Designing a minibinder against a PadR family transcriptional regulator

The starting design was an 86-residue helical minibinder modelled against a PadR family transcriptional regulator from the Terrabacteria group. All structures and binding effects described here were computed, and none was measured.

Target sequence: MVLGTARKPVPELSRGVVEHCVLSLVRDEPSYAFEIVRVLGSRGLVTSEGTIYPLLARLRRDGLVSTIWRESDAGPPRRYYRITTAGRQILDTFVADWASFRDAVDALLPAATLNEVQ

Starting design: SKEEELLDIFKEIIYIGVNVFAKLLKYYKENKDKVSKEAIEKEIEKYAEKFASHLLAVAEVYKSDKADKLIKELFDYLDYYLGLLD

Predicted structure:
């Protein structure tokens, strides 16, 4: 059955996409919540309606990120998020899975213009 | 200016929200056997989502250093109070 081999769960992958983007954003250098929100928002991935804090809390509870407190010039200490070894392993798996998913979808969609939304 | 007046009003509304976070955290710590951590997290997330929406809208409209610094400080407060639940 050829059709049965393309059964990656699209809703499952879609639900986790932003979480893995956040892991990627804190992979090489730690970052803080506002910076993460700005980067995601500039690409249309996360609305300012507040999905970042539950997402960050979940990543921390799952051991995929850790936190470092640094002093700031004004206001309270700033919390930075850094990827863990477990988080990096999860991110690497997702990147490979995403490439396979993207290629499968692209093979079935008729136009490259769907990938260049302005 | 009118932009400074709007930012002052927005700052007051956001600090009211930060005070709500502090009260929710206090309520949770005093009532752990009556209210779940998840219920308090949901209430804080509700306010954080609303304030993040308003903060980003302000940053997009005014594109000023004052707006950016205020927004960064308020995110730091939000993140600090959410971190106290962890």
């Amino acid at each position: 059955m050829v059709l049965g081999t393309a059964r990656k769960p699209v809703p499952e992958l879609s639900r986790g996409v932003v979480e893995h983007c956040v892991l990627s954003l804190v992979r090489d250098e730690p970052s803080y919540a506002f910076e993460i929100v700005r980067v995601l928002g500039s690409r249309g991935l996360v609305t300012s309606e507040g999905t970042i804090y539950p997402l960050l809390a979940r990543l921390r509870r799952d051991g995929l990120v850790s936190t470092i407190w640094r002093e700031s010039d004004a206001g309270p200490p700033r919390r930075y998020y850094r990827i863990t070894t477990a988080g990096r392993q999860i991110l690497d798996t997702f990147v490979a899975d995403w490439a396979s998913f993207r290629d499968a979808v692209d093979a079935l969609l008729p136009a490259a213009t769907l990938n260049e939304v302005q | 200016s009118k932009e400074e007046e709007l930012l002052d009003i927005f700052k007051e509304i956001i600090y009211i929200g930060v005070n709500v976070f502090a009260k929710l955290l206090k309520y949770y710590k005093e009532n752990k056997d009556k209210v779940s951590k998840e219920a308090i997290e949901k209430e804080i997330e509700k306010y954080a989502e609303k304030f993040a929406s308003h903060l980003l809208a302000v940053a997009e409209v005014y594109k000023s250093d004052k707006a950016d610094k205020l927004i960064k400080e308020l995110f730091d407060y939000l993140d600090y109070y959410l971190g106290l639940l962890d």

The binder sat with its second and third helices against the target. From helix 2, Glu45, Ala48, Glu49 and Leu56 touched target Pro54, Tyr53, Gly50 and Val37, respectively. From helix 3, Ile71 and Lys72 lay against target Phe34, Leu78 and Leu82 met target Tyr53, and Phe75 reached both rings. Binder Tyr77 and Tyr80 rested on the target loop around Pro76, while binder Asp76, Asp79 and Asp86 formed salt bridges with target arginines.

Each variant was compared with the parent sequence, meaning the best design up to that point.

1. Asp76Tyr and Tyr77Ser together lowered predicted affinity, and the parent sequence was kept. In helix 3, Asp76 had formed a salt bridge with target Arg78, and Tyr77 had covered target Gly75 and Pro76. The variant could not be placed reliably on the target. Losing either the charge or the ring at its original position could have been responsible.

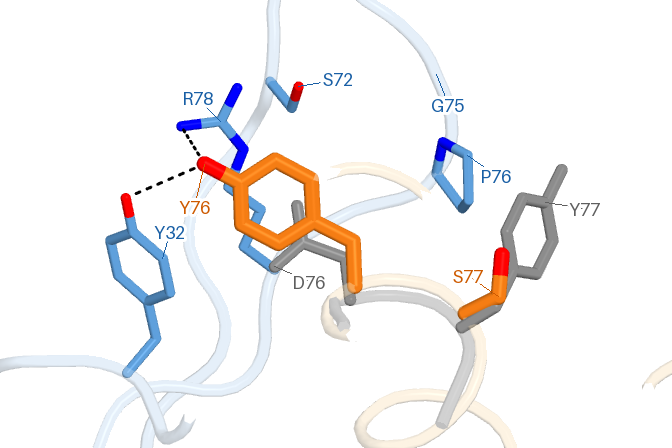
Asp76Tyr and Tyr77Ser near target Gly75, Pro76 and Arg78, with old side chains in gray, new ones in orange and target residues in blue. Here and below, any dashes link polar atoms that lie close in one sampled model; the text follows the consensus of the predictions, so the two can differ.

2. With Phe75Ile, predicted affinity was lower, so the change was dropped. The binder's phenylalanine had spanned target Phe34, Val37 and Tyr53, and its backbone had made a hydrogen bond to that tyrosine. No dependable binding arrangement emerged with isoleucine. Hydrophobicity alone was apparently insufficient here, perhaps because a shorter, branched side chain lacks the reach and flat face of a ring.

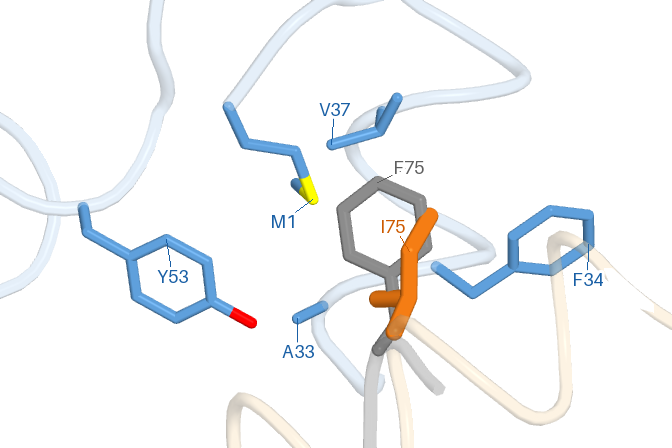
Phe75Ile among target Ala33, Phe34, Val37 and Tyr53.

3. Leu56Arg gave a lower predicted affinity and was not kept. Leucine in helix 2 had made a nonpolar contact with target Val37, whereas the arginine variant's position on the target was uncertain. A positive charge may be poorly suited to a spot beside both hydrophobic surface and the target's own Arg38.

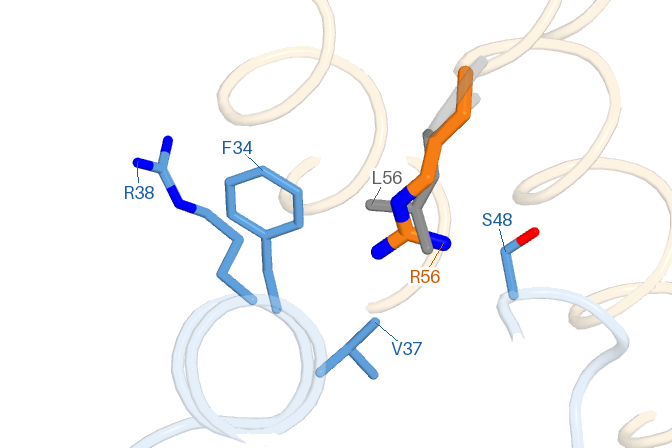
Leu56Arg, with the variant laid onto the earlier design's pose, near target Phe34, Val37, Arg38 and Ser48.

4. Lys72Glu raised predicted affinity, and this variant became the parent sequence. The lysine in helix 3 had simply leaned on target Phe34. Glutamate kept that contact, packed against and hydrogen-bonded to target Tyr32, and formed a salt bridge with target Arg78. Reversing the charge near an arginine plausibly explained the gain, which came even though binder Tyr77 lost touch with target Gly75.

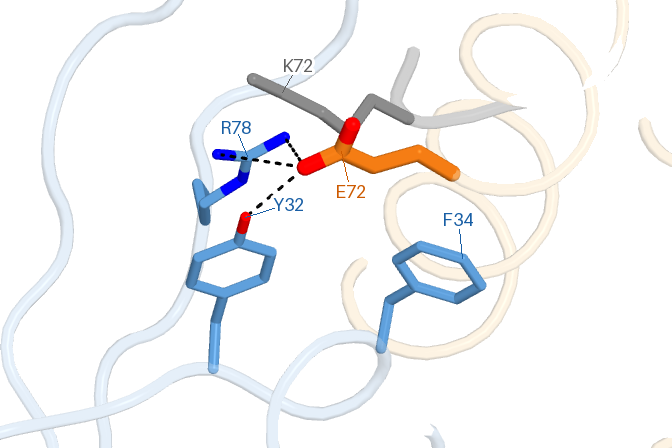
Lys72Glu beside target Tyr32, Phe34 and Arg78.

5. For Ile71Trp, predicted affinity was much lower, and isoleucine stayed. Ile71 had sat against target Phe34, and the tryptophan variant yielded no trustworthy model of the complex. The large indole ring probably needed more room than this part of helix 3 offered.

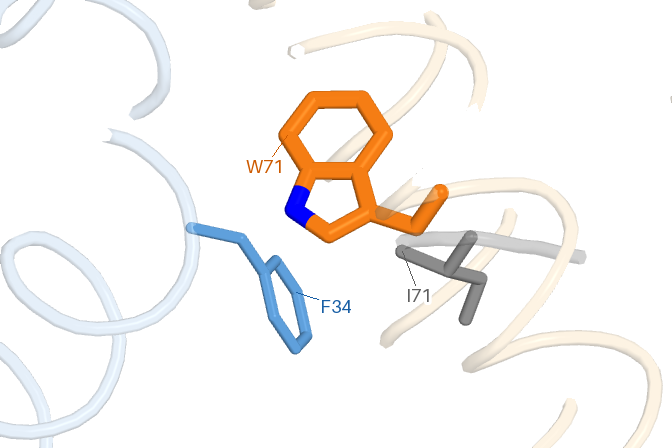
Ile71Trp next to target Phe34.

6. Combining Leu56Met with Asp76Glu led to lower predicted affinity, and the pair was set aside. In the parent sequence, Leu56 no longer had a steady target contact, while Asp76 touched target Pro76 and paired with target Arg78. How the variant would sit was unclear. Glutamate keeps the charge but adds a methylene, which may have misplaced the salt bridge, although the two changes were not separated.

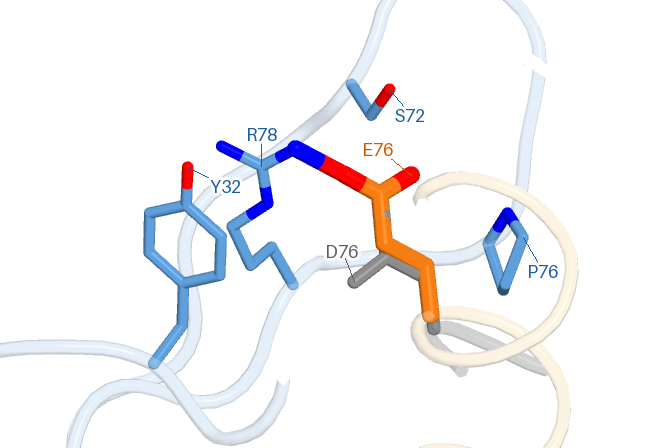
Asp76Glu near target Tyr32, Ser72, Pro76 and Arg78.

7. Leu78Ile made predicted affinity much higher and was carried forward. Both side chains packed from helix 3 against target Tyr53, so the contacts did not explain the size of the gain. Isoleucine branches closer to the backbone than leucine, and that shape may have fitted the tyrosine ring more snugly.

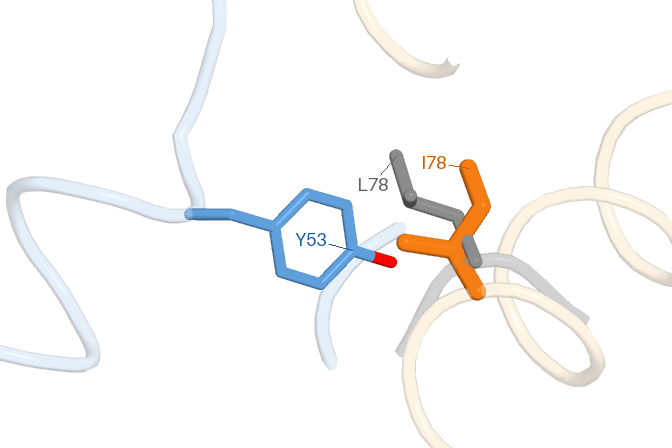
Leu78Ile against target Tyr53.

8. The variant carrying Glu45Gln and Ile78Tyr had much lower predicted affinity and was discarded. Glu45 in helix 2 had lain on target Tyr53 and Pro54, but glutamine instead hydrogen-bonded to the backbone of target Gly50. Tyr78 still met target Tyr53. Elsewhere, binder Ile71 lost target Phe34, binder Phe75 exchanged target Ala33 and Val37 for target Glu49, and binder Glu73 and Tyr77 reached target Gly75. This pattern suggested a shift away from the hydrophobic patch, which either change could have caused.

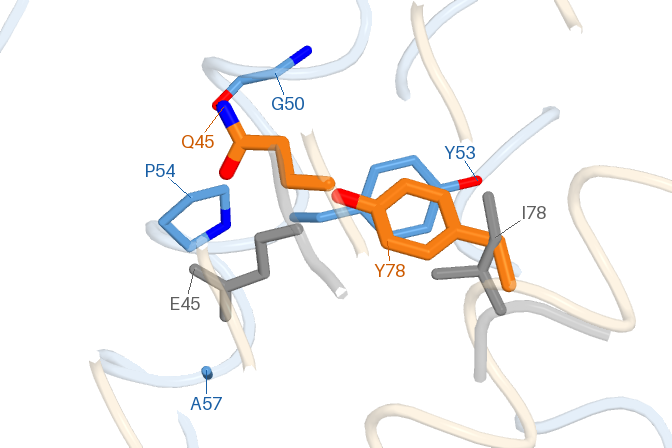
Glu45Gln and Ile78Tyr around target Gly50, Tyr53, Pro54 and Ala57.

9. After Tyr77Met, predicted affinity was much lower, leaving the parent sequence in place. The binder's tyrosine had rested on target Pro76, while methionine found no lasting partner. Aromatic rings often stack well on proline, and a flexible chain was probably a poor substitute.

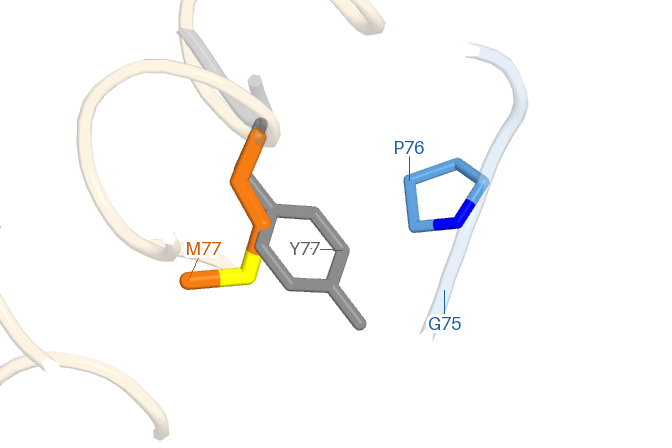
Tyr77Met beside target Gly75 and Pro76.

10. Tyr77Phe also lowered predicted affinity sharply and was rejected. Phenylalanine preserved the contact with target Pro76, so packing alone did not account for the loss. The result pointed to a role for the tyrosine hydroxyl, the only group removed, though no hydrogen bond from it to the target was seen.

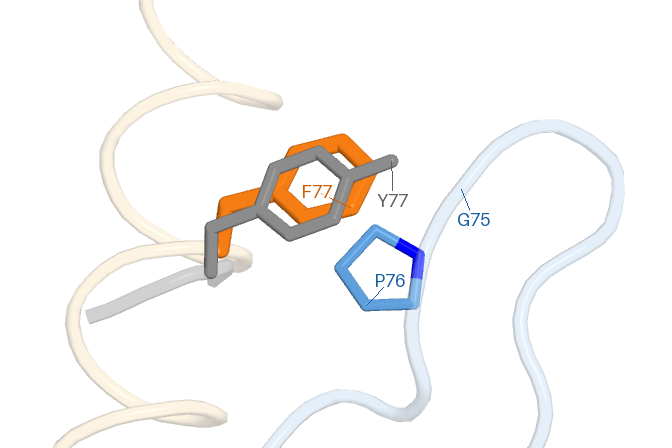
Tyr77Phe beside target Gly75 and Pro76.

11. Glu60Leu with Tyr77Ile gave much lower predicted affinity, and neither was kept. Binder position 60, in helix 2, made no steady target contact with either residue, and Ile77 lost the contact with target Pro76. Binder Glu72 also stopped packing against target Tyr32, and binder Asp79 moved its hydrogen bond from target Tyr81 to Tyr53. Given the single changes at position 77, losing the tyrosine was the likelier cause, though Leu60 may have contributed.

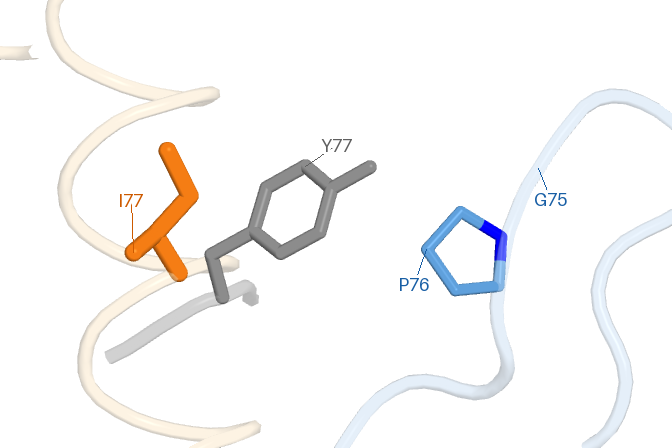
Tyr77Ile beside target Gly75 and Pro76.

12. Pairing Leu56Met with Asp68Ile produced higher predicted affinity, and both entered the parent sequence. Leu56 had only grazed target Phe34 and Val37, and Asp68, in helix 3, had scarcely reached Phe34. Now Met56 packed against target Phe34 and Arg38, and Ile68 also settled on Phe34. Binder Ala48 and Tyr80 regained target Tyr53 and Trp69, respectively, and binder Asp79 added a backbone hydrogen bond to target Arg79. Fuller nonpolar cover for Phe34 was a reasonable explanation, with the credit belonging to the pair.

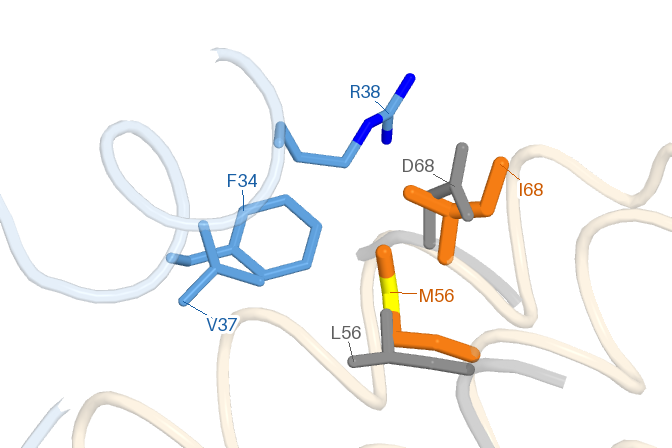
Leu56Met and Asp68Ile around target Phe34, Val37 and Arg38.

13. When Met56Glu and Phe75Arg were made together, predicted affinity was far lower, and the parent sequence stood. Met56 had touched target Phe34 and Arg38, and Phe75 had nestled among target Ala33, Phe34, Val37 and Tyr53. The variant had no well-defined placement. Burying charges on this largely nonpolar surface was probably costly, although the share due to each change was unknown.

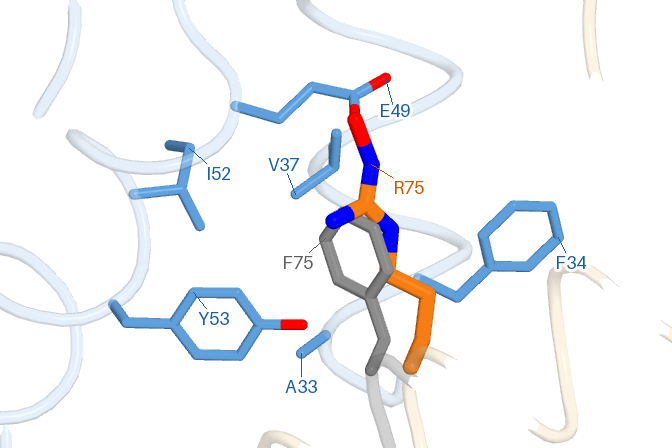
Phe75Arg among target Ala33, Phe34, Val37 and Tyr53.

14. Glu45Phe and Glu73Leu jointly raised predicted affinity, giving a new parent sequence. Phe45 met target Tyr53 and Pro54, as glutamate had. Leu73, in helix 3, only brushed the target loop from Ala74 to Pro76, much like its predecessor. Binder Glu72 lost its packing against target Arg78 but kept the salt bridge, and binder Asp79 lost its backbone hydrogen bond to target Arg79. A phenyl ring may suit tyrosine and proline better than a carboxylate does, but neither change was tested alone.

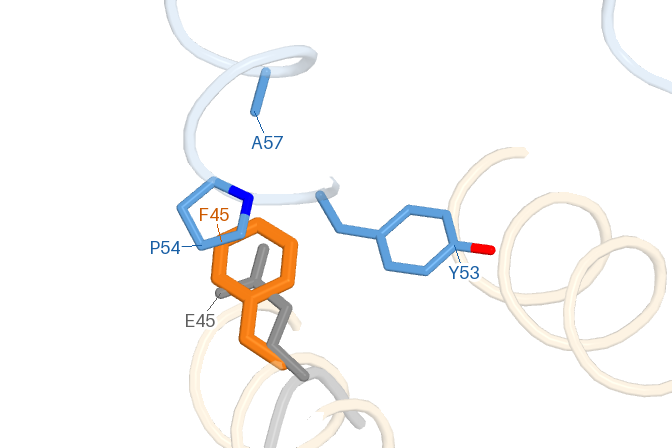
Glu45Phe near target Tyr53, Pro54 and Ala57.

15. Ala52Val left predicted affinity about the same and was not adopted. Alanine in helix 2 had made no steady target contact, whereas valine reached target Glu49 and Gly50. Binder Met56 also picked up target Glu49, but binder Ala48 lost target Tyr53 and the binder's own Glu49 lost target Thr51. The gains and losses may have cancelled.

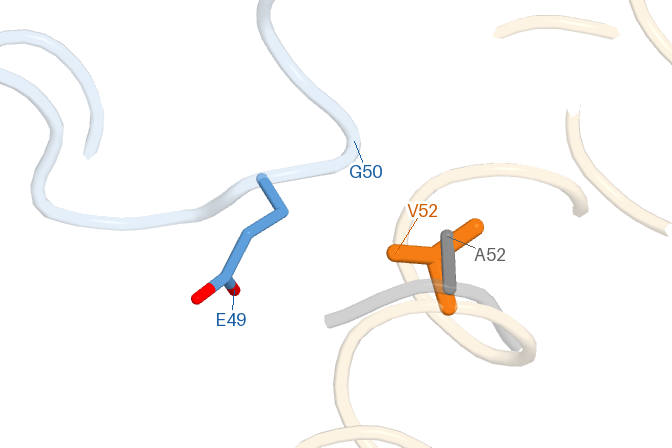
Ala52Val next to target Glu49 and Gly50.

16. With Met56Tyr and Glu72Trp, predicted affinity was much lower, and both were dropped. Tyr56 kept target Phe34 and added target Glu49. Trp72 also touched Phe34, but gave up the hydrogen bond to target Tyr32 and the salt bridge with target Arg78. Binder Ile68 and Ile71 came away from Phe34, and binder Phe75 traded target Ala33 for Glu49. Lost polar bonds and crowding by the larger rings were both plausible causes.

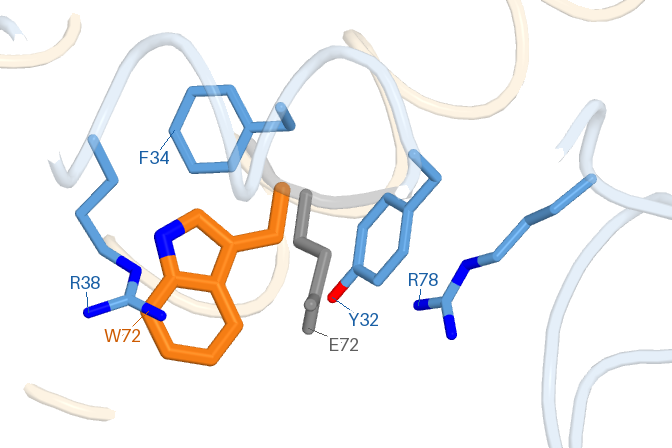
Glu72Trp among target Tyr32, Phe34, Arg38 and Arg78.

17. Ile44Met made no appreciable difference to predicted affinity, so the parent sequence was retained. Neither side chain at this helix 2 position held a contact with the target, which fitted the neutral result. Elsewhere, binder Ser53 and Asp79 gained hydrogen bonds to target Ser48 and Arg79, respectively, binder Met56 reached target Glu49, and binder Glu49 lost target Thr51.

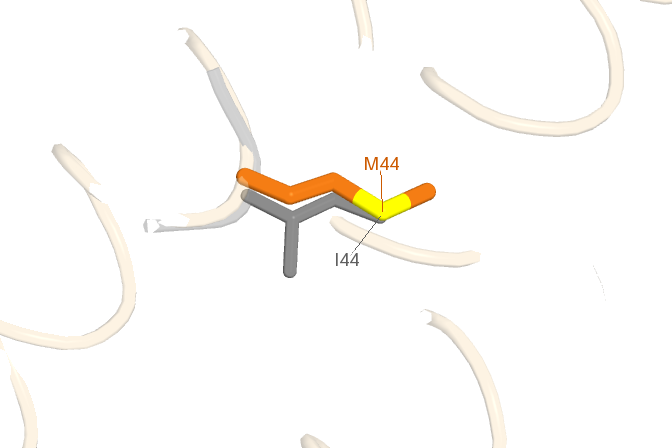
Ile44Met, with no target residue close enough to be drawn.

18. For Ala52Val combined with Val58Ala, predicted affinity was essentially unchanged, and neither was carried forward. Val52 again reached target Glu49 and Gly50, with the same exchange of neighboring contacts as when it was tried alone. Binder position 58, in helix 2, had no steady target partner before or after, and shortening it seemed to matter little.

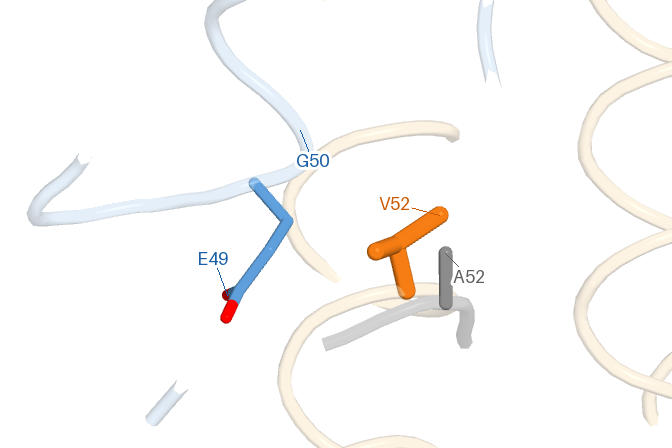
Ala52Val alongside target Glu49 and Gly50.

19. Ile71Val kept predicted affinity at about the same level, and the parent sequence remained. Valine is one carbon smaller than isoleucine but still reached target Phe34. Taken with the tryptophan variant, this suggested that the position tolerated slight trimming much better than a large increase in bulk.

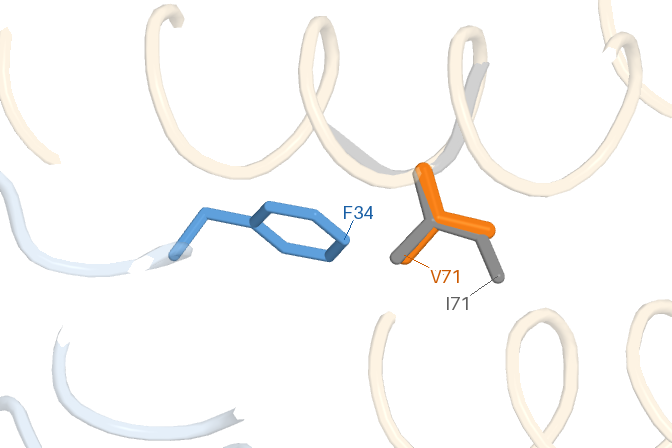
Ile71Val next to target Phe34.

The best design overall was variant 14, with a much higher predicted affinity than the starting design. It carried Glu45Phe, Leu56Met, Asp68Ile, Lys72Glu, Glu73Leu and Leu78Ile.

Final design: SKEEELLDIFKEIIYIGVNVFAKLLKYYKENKDKVSKEAIEKEIFKYAEKFASHLMAVAEVYKSDKAIKLIELLFDYIDYYLGLLD

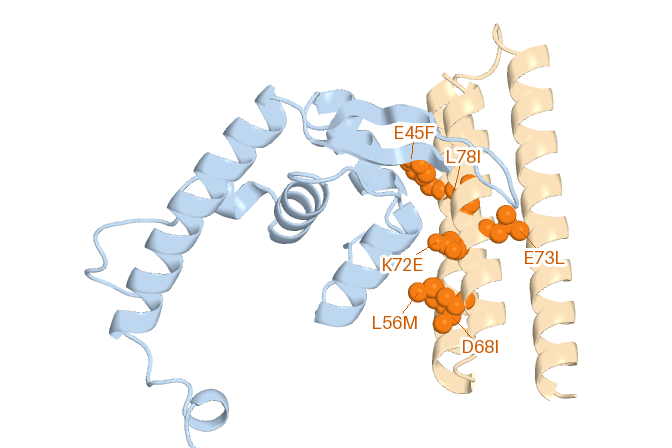
The whole final complex, with the target in pale blue, the binder in pale orange and the side chains that differ from the start as orange spheres.

Against this target, the predictions favored closely fitted nonpolar side chains around target Phe34 and Tyr53, with binder Phe75 spanning the two. On the Phe34 side, they favored methionine at binder position 56 together with isoleucine at 68, and isoleucine or valine at 71. On the Tyr53 side, isoleucine at binder position 78 gave the largest predicted gain from a single change. Binder Ala48, Leu82 and Phe45 completed that patch, although Phe45 was assessed only alongside Leu73.

Around this core, the predictions favored acidic side chains facing the target's arginines. Binder Glu72 and Asp76 paired with target Arg78, binder Asp79 with target Arg79, and binder Asp86 with target Arg60 and Arg79. Tyrosines at binder positions 77 and 80 covered target Pro76, and at 77 even phenylalanine was an inadequate replacement.

The changes to avoid, on these predictions, were replacing binder Phe75 or Tyr77, putting arginine at 56, and enlarging position 71 to tryptophan. Large aromatics at binder positions 56, 72 and 78 and replacements for Asp76 also fared poorly, though only ever as part of paired changes.